User: The target is a RidA family protein from Streptomyces.

Target sequence: MADLTHITGQAPHLPGAVRAGDLIVTSGIVDPAIFQDVPPPSFRDQAQAALAQLLSFVTEAGGSADSVLRVEAYIGRAEDHSEWNEVYTAVWPVPGPARTTVVTSFAIPGIKIEMQAIAVRS

Starting binder: DALVAEIREIVRRYRQSGDLDKLKIIDGRAVAFRSRDTGDYLVFIEGRMFVVPADDDDDPDDLEVRLVRN

Folding the sequences together gives this model.
Amino acid sequence: MADLTHITGQAPHLPGAVRAGDLIVTSGIVDPAIFQDVPPPSFRDQAQAALAQLLSFVTEAGGSADSVLRVEAYIGRAEDHSEWNEVYTAVWPVPGPARTTVVTSFAIPGIKIEMQAIAVRS
Amino acid sequence: DALVAEIREIVRRYRQSGDLDKLKIIDGRAVAFRSRDTGDYLVFIEGRMFVVPADDDDDPDDLEVRLVRN
């Protein structure tokens, strides 16, 4: 029977990551600052903060940036895709993890990007 | 206070790492970058986000460290 390890996230019902054996999966991750009583951060700052937060959860679960297999990202506007590529490739030069990016609307105002990852222990 | 000292050391290491426009992994467990919006350093460790306002010239031992909570 596989034991599950839950990495504490930002809410009791939303773990940062769950690990089963060598497999690590994260929840959907946003910039924690979007919940502050200030204007939402720019796309670039949100992308960097969400990616940094995602990597922090992967590391706490026993992985690393090098053991991320897949990144799924959701952006609010198609014109932000090139800047997302800049942020992404600073962490993962070609070839990088398997990847999907889609444009969507968010239920919570102020979110410009949300992402999640599948990783393995390293 | 020990955590504040650790965050300050992470910022010091990040500043020395080079390109401050990029996200960097520090000591295999912390992740840092410099906000383009504000110029503050942001440090992510153990699932938490810390804001460290600083100029490049500031003494790392004097940096203010603020936890950001949801």
């Amino acid at each position: 029977m596989a034991d599950l390890t839950h990495i504490t996230g930002q809410a009791p019902h939303l773990p940062g990551a769950v690990r089963a054996g060598d497999l690590i999966v994260t929840s959907g991750i946003v910039d924690p600052a979007i919940f502050q009583d200030v204007p939402p951060p720019s796309f670039r700052d949100q992308a960097q903060a969400a990616l940094a937060q995602l990597l922090s959860f992967v590391t706490e679960a026993g992985g690393s940036a090098d053991s991320v297999l897949r990144v799924e990202a959701y952006i609010g506007r198609a014109e932000d895709h090139s800047e997302w590529n800049e942020v992404y490739t600073a962490v993962w030069p070609v070839p990088g993890p398997a990847r999907t990016t889609v444009v969507t609307s968010f239920a919570i105002p102020g979110i410009k990007i949300e992402m999640q990852a599948i990783a393995v222990r390293s | 206070d020990a955590l504040v000292a650790e965050i300050r050391e992470i910022v010091r290491r990040y500043r020395q790492s080079g390109d401050l426009d990029k996200l960097k992994i520090i000591d295999g467990r912390a992740v840092a970058f410099r906000s383009r919006d504000t110029g503050d350093y942001l440090v992510f460790i153990e699932g938490r986000m810390f804001v460290v306002p600083a100029d490049d010239d500031d003494d790392p031992d004097d940096l203010e460290v603020r936890l950001v909570r949801n």

Expert: All structures and binding changes here are computed predictions, with no measurement to confirm them.

User: Binder N70 only grazes target Q10 and P32. Is the N70L candidate predicted to have less affinity than the starting design?

Expert: No, it is predicted to have more, and becomes the reference. Leucine packs against target Q10, P32 and F35, probably because a nonpolar side chain suits the proline and aromatic ring.

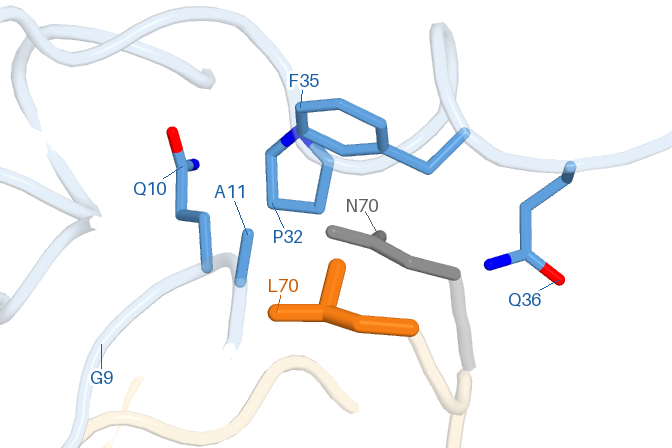
N70L near target Q10, P32 and F35, with the old side chain gray, the new one orange and target residues blue. In every panel, a dashed line is a polar contact in that particular model; some don't hold up in repeat predictions, and the text doesn't count them.

User: Binder L23 and F33 pack around target Q48, R36 pairs with target E83, and V68 touches target Q36. After L23H/F33T/R36S/V68S, how well should it bind?

Expert: Probably far less well, and no reliable pose emerges. Losing several hydrophobic side chains may be responsible, but the mutations cannot be separated.

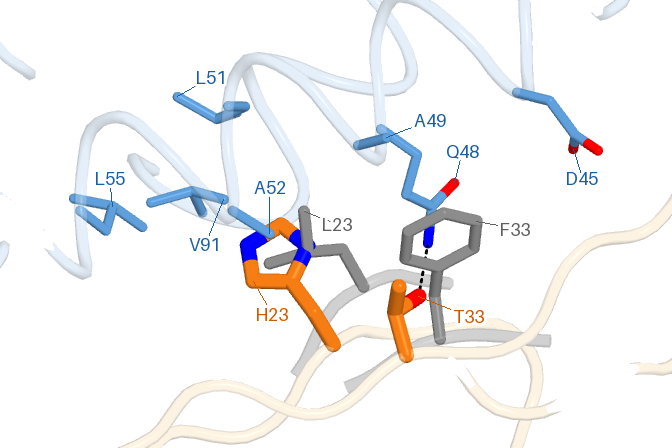
L23H and F33T near target Q48, A49, L51 and A52.

User: Binder F44 sits against target P32, A49, A52 and Q53. True or false: F44Y would cost predicted binding.

Expert: True, the predicted loss is large. Tyrosine loses target P32, and binder E46 and G47 each lose a backbone hydrogen bond. This largely nonpolar site may have no room for a hydroxyl.

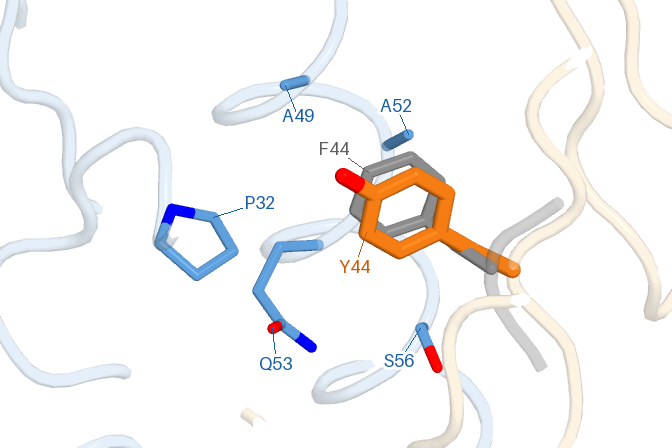
F44Y near target P32, A49, A52 and Q53.

User: Binder S35 and R36 hydrogen-bond to target D45, while R34 and I45 skim the target. Does R34V/S35D/R36D/I45H retain less predicted affinity than the reference?

Expert: Yes, far less, with no dependable model of the complex. Two new carboxylates near target D45 could be repelled, though neither is tested alone.

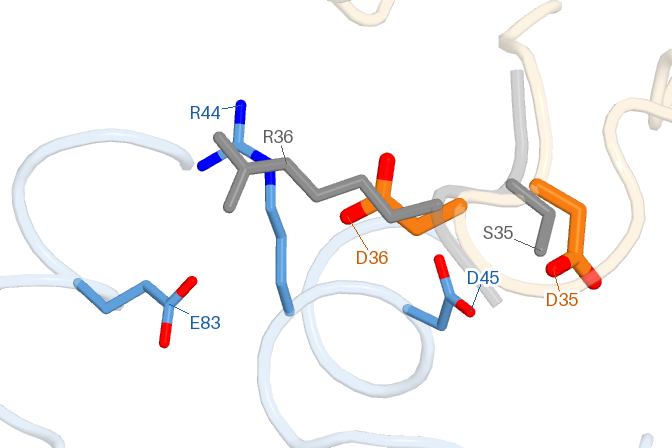
R36D and S35D near target R44, D45 and E83.

User: Binder F33 packs on target Q48 and A49, D37 bonds to target S42 and D45, and I45 and E46 meet target S56. How should F33L/D37E/I45V/E46Q bind?

Expert: Probably less well. Binder E37 keeps the hydrogen bonds, but L33 loses target A49 and Q46 loses the backbone bond to target S56. Either loss could contribute.

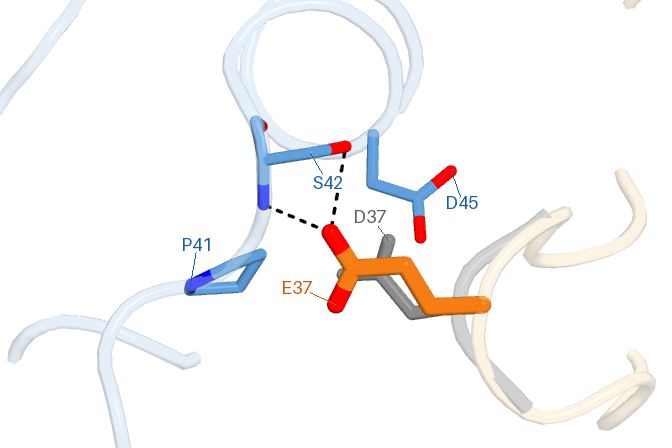
D37E near target P41, S42 and D45.

User: R29A/F33I/R36Y/R69A changes binder F33 and R36 again, plus R29, which brushes target T59, and R69, whose backbone bonds to target Q36. True or false: predicted binding suffers.

Expert: True, it is predicted to weaken. Binder I33 keeps phenylalanine's partners, but the salt bridge to target E83 and the bond to target Q36 disappear. The cause is not isolated.

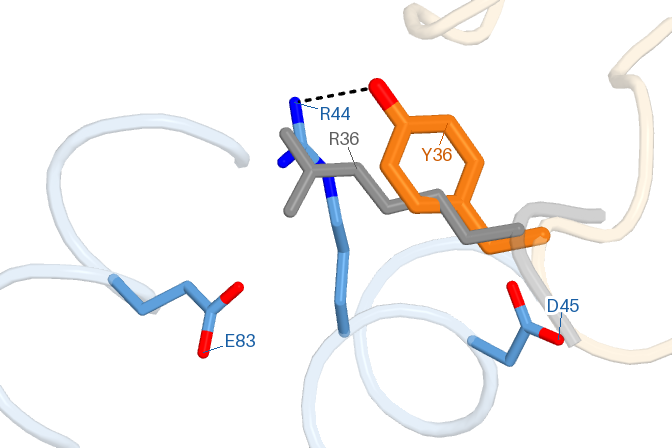
R36Y near target R44, D45 and E83.

User: Binder G28 and R48 lie at the fringe, while F33 and D37 contact the target helix around D45 and Q48. Is G28S/F33R/D37Y/R48M expected to have less affinity?

Expert: Yes, much less, and its placement is uncertain. Putting a charge at a packing position and a bulky ring at a hydrogen-bonding one may both hurt.

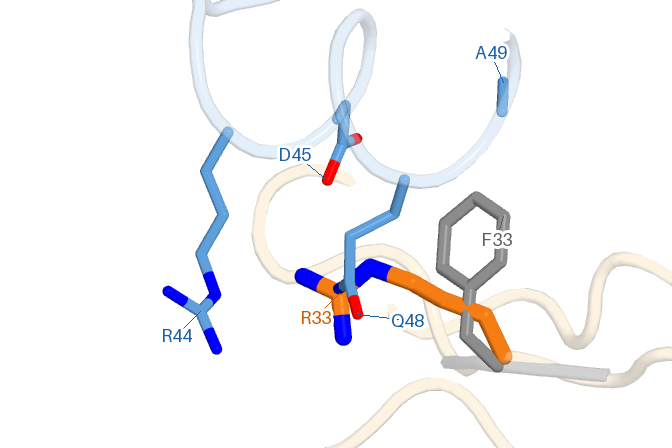
F33R laid onto the reference pose, near target R44, D45, Q48 and A49.

User: Binder F44, M49 and L70 all touch target P32, and G47's backbone bonds to target Q53 and S56. What is expected after F44W/G47S/M49Y/L70F?

Expert: Probably weaker binding. Binder W44 leaves target P32 and A49, and S47 gains a bond to target E60 but loses Q53. Larger rings may fit poorly, though the effects are entangled.

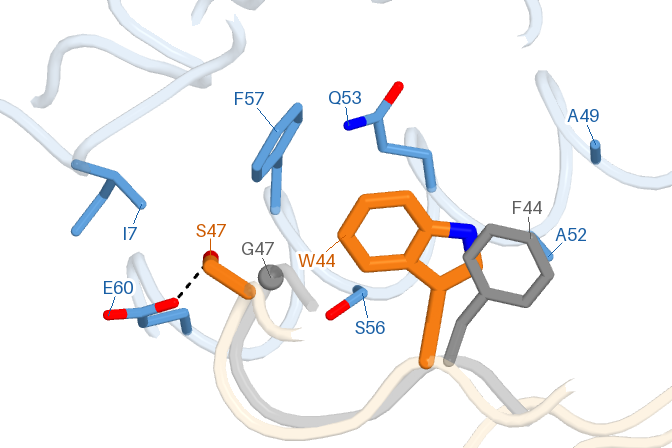
F44W and G47S near target A49, A52, Q53, S56 and E60.

User: Binder F44 bridges target P32 and the helix carrying A49. True or false: F44L would cost predicted binding.

Expert: True, by a wide margin. Leucine holds target A52 and Q53 but misses P32 and A49, suggesting that hydrophobicity without the ring's reach is insufficient.

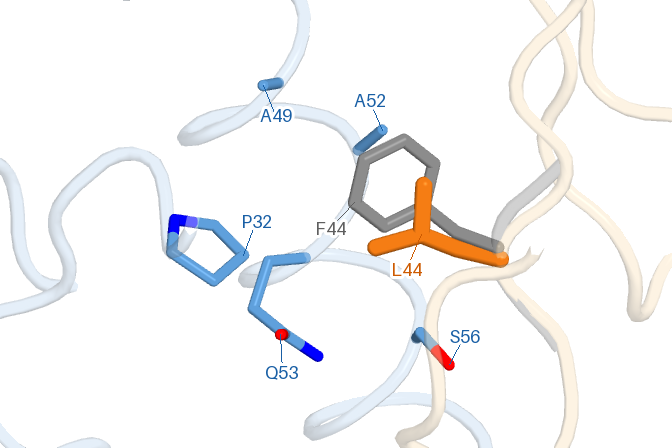
F44L near target P32, A49, A52 and Q53.

User: Binder M49 rests on target P32. Does M49K lower predicted affinity?

Expert: No, predicted affinity rises, and this becomes the reference. Lysine only brushes target D31, P32, A33 and Q36, so contacts don't explain the gain. Attraction to the acidic D31 is one possibility.

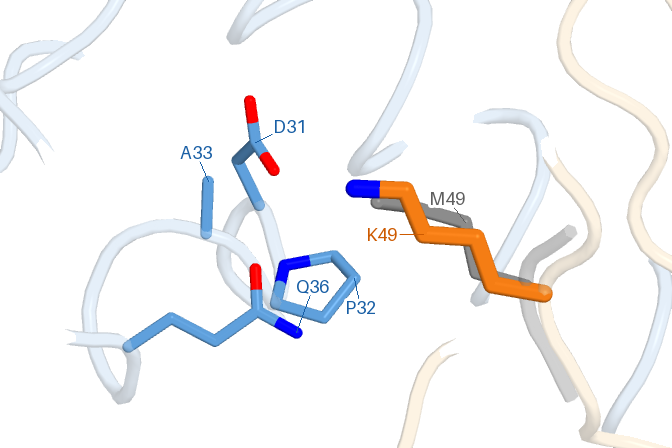
M49K near target D31, P32, A33 and Q36.

User: With K49 in place, binder F44 has the same four partners. How should F44L bind now?

Expert: Probably far less well. Leucine again misses target P32 and A49, and binder G47 loses its backbone bonds to target Q53 and S56. The ring may help seat that loop.

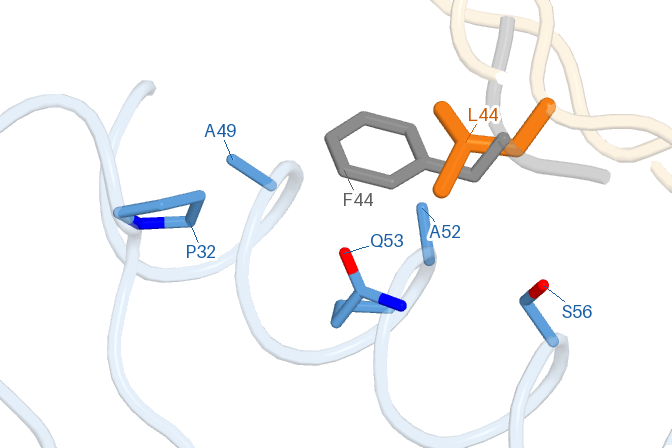
F44L near target P32, A49, A52, Q53 and S56.

User: Binder L23 and V31 pack on target A52, D37 bonds to target S42, and I45 skims target S56. True or false: L23V/V31L/D37Y/I45Y would cost predicted binding.

Expert: True, the predicted drop is steep, leaving no trustworthy pose. Reshaped packing or the loss of aspartate's side-chain bonds could be responsible.

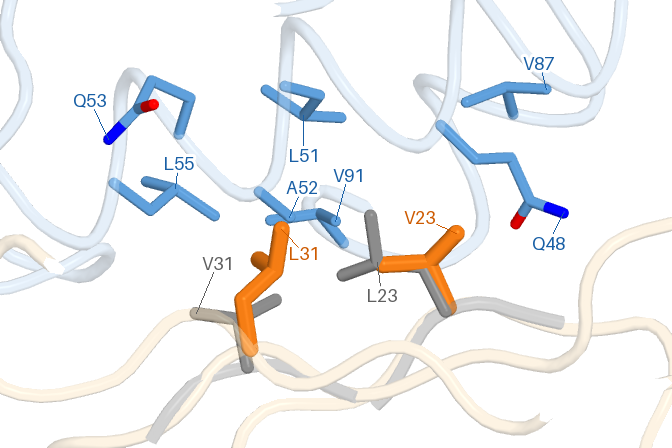
L23V and V31L laid onto the reference pose, near target Q48, L51, A52 and L55.

User: Binder G47's backbone now bonds to target Q53, S56 and E60. Does G47R retain less predicted affinity?

Expert: Yes, it retains less. Arginine reaches target T8 and F57 and forms a salt bridge with E60, but the backbone bonds vanish. Glycine probably lets the loop approach more closely.

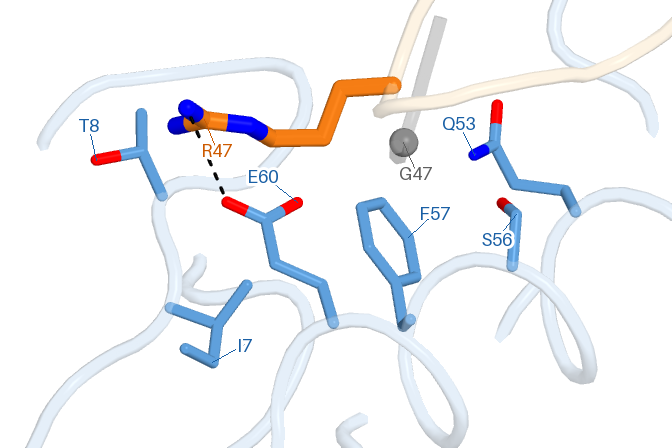
G47R near target T8, Q53, S56, F57 and E60.

User: Binder L23 and F33 pack on target Q48 and A52, D37 bonds to target S42, and L70 touches target Q10 and P32. How should L23P/F33W/D37E/L70N bind?

Expert: Probably far less well, without a credible pose. Proline may distort the loop that bonds to target Q48, and the earlier gain at binder position 70 is reversed, but no single cause is established.

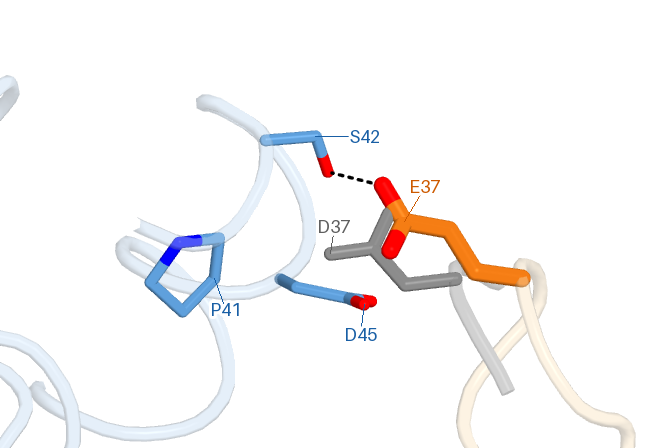
D37E near target P41, S42 and D45.

User: Binder K22 touches target A90, R36 pairs with target E83 beside R44, L42 has no stable contact, and L70 meets target Q10 and P32. True or false: K22M/R36E/L42M/L70Y would cost predicted binding.

Expert: False; it gains predicted binding and becomes the reference. Binder M22 covers target E86, V87 and A90, while Y70 packs on target G9, Q10 and F35. Binder E36 bonds to target S42 and removes a like-charge pairing with R44, though it sits near the acidic D45 and E83. Binder M42 stays off the interface. Broader packing may help, but the gain belongs to the set.

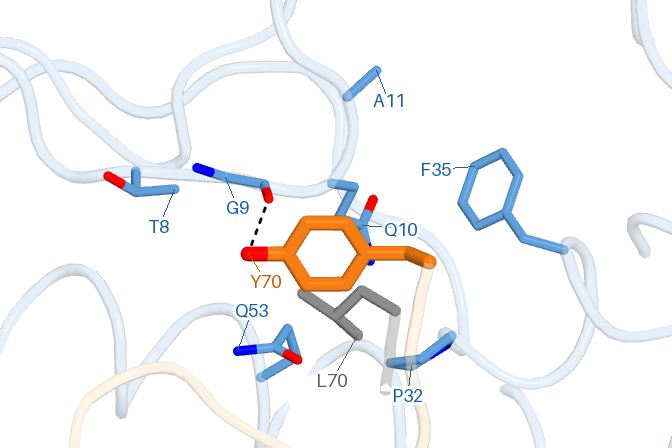
L70Y near target G9, Q10, P32 and F35.

User: Binder G28 grazes target T59, F33 packs on target D45, Q48 and A49, V68 on target P32 and Q36, and Y70 on target G9, Q10 and F35. Is G28A/F33Y/V68M/Y70F predicted to have less affinity?

Expert: Yes, far less. Binder Y33 loses target D45, M68 only brushes target Q36, and F70 shifts from target G9 and F35 toward P32 and Q53. These modest substitutions may together unsettle the fit.

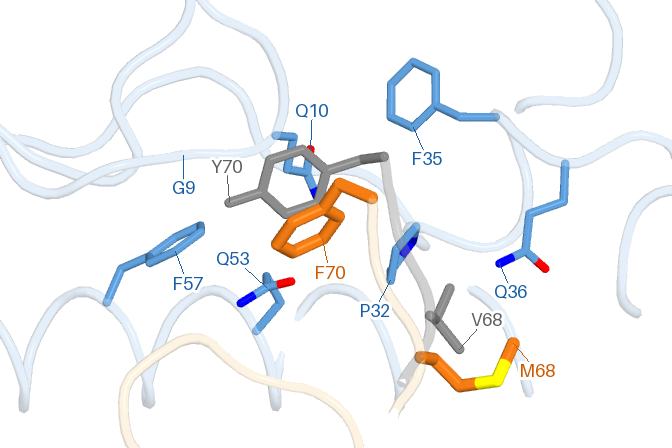
Y70F and V68M near target G9, Q10, P32, F35 and Q36.

User: Binder Y70 covers target G9, Q10 and F35. After Y70N alone, how well should it bind?

Expert: Probably less well. Asparagine keeps only target Q10, which suggests, as N70L does, that this site prefers more nonpolar surface.

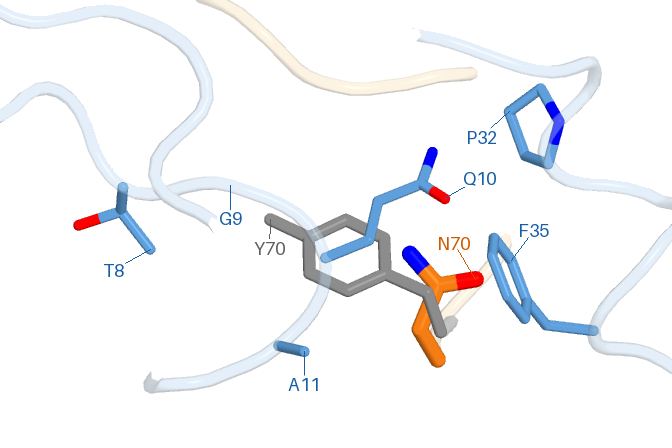
Y70N near target G9, Q10 and F35.

User: Binder F33 lies along target D45, Q48 and A49. True or false: F33L alone would cost predicted binding.

Expert: True, predicted binding falls. Leucine keeps only target Q48, probably because it cannot span the helix face as the ring does.

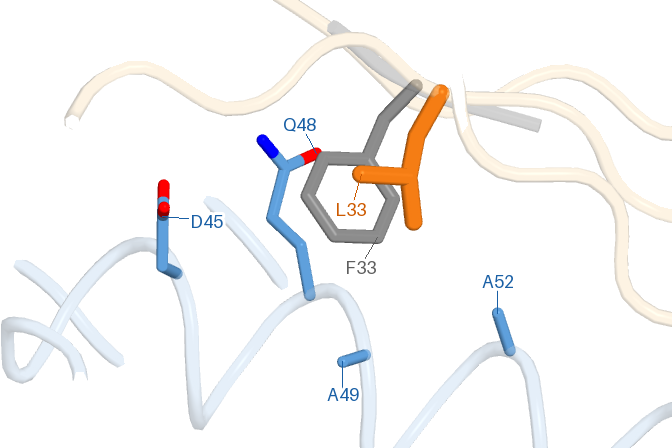
F33L near target D45, Q48, A49 and A52.

User: Which design is best overall?

Expert: The one carrying K22M/R36E/L42M/M49K/N70Y. It is predicted to bind far better than the start, with a confidently modelled interface.

Final binder: DALVAEIREIVRRYRQSGDLDMLKIIDGRAVAFRSEDTGDYMVFIEGRKFVVPADDDDDPDDLEVRLVRY

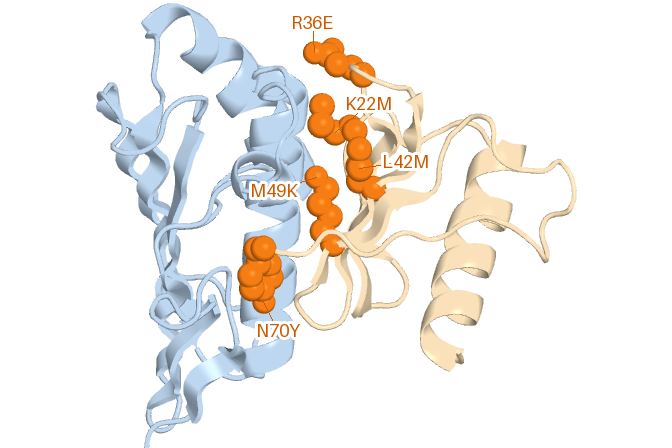
The final complex, with the target pale blue, the binder pale orange and side chains that differ from the start as orange spheres.

User: What does this target want from a binder?

Expert: The predictions favor hydrophobic coverage of the target helix running from R44 to S56. Phenylalanine is preferred at binder positions 33 and 44, especially 44, where it also reaches target P32. Binder L23, I25 and V31 cover target L51, A52 and L55, and M22 extends onto the neighboring helix, though these are not tested singly.

Around that core, the predictions favor glycine at binder position 47 for backbone bonding, leucine or tyrosine over asparagine at 70, and lysine at 49, which forms a salt bridge with target D31 in the final model. Binder S35, E36 and D37 supply hydrogen bonds to target S42 and D45.

The predictions argue against shrinking either phenylalanine to leucine, adding a hydroxyl at binder position 44, or trading G47's backbone bonds for a long side chain's contacts.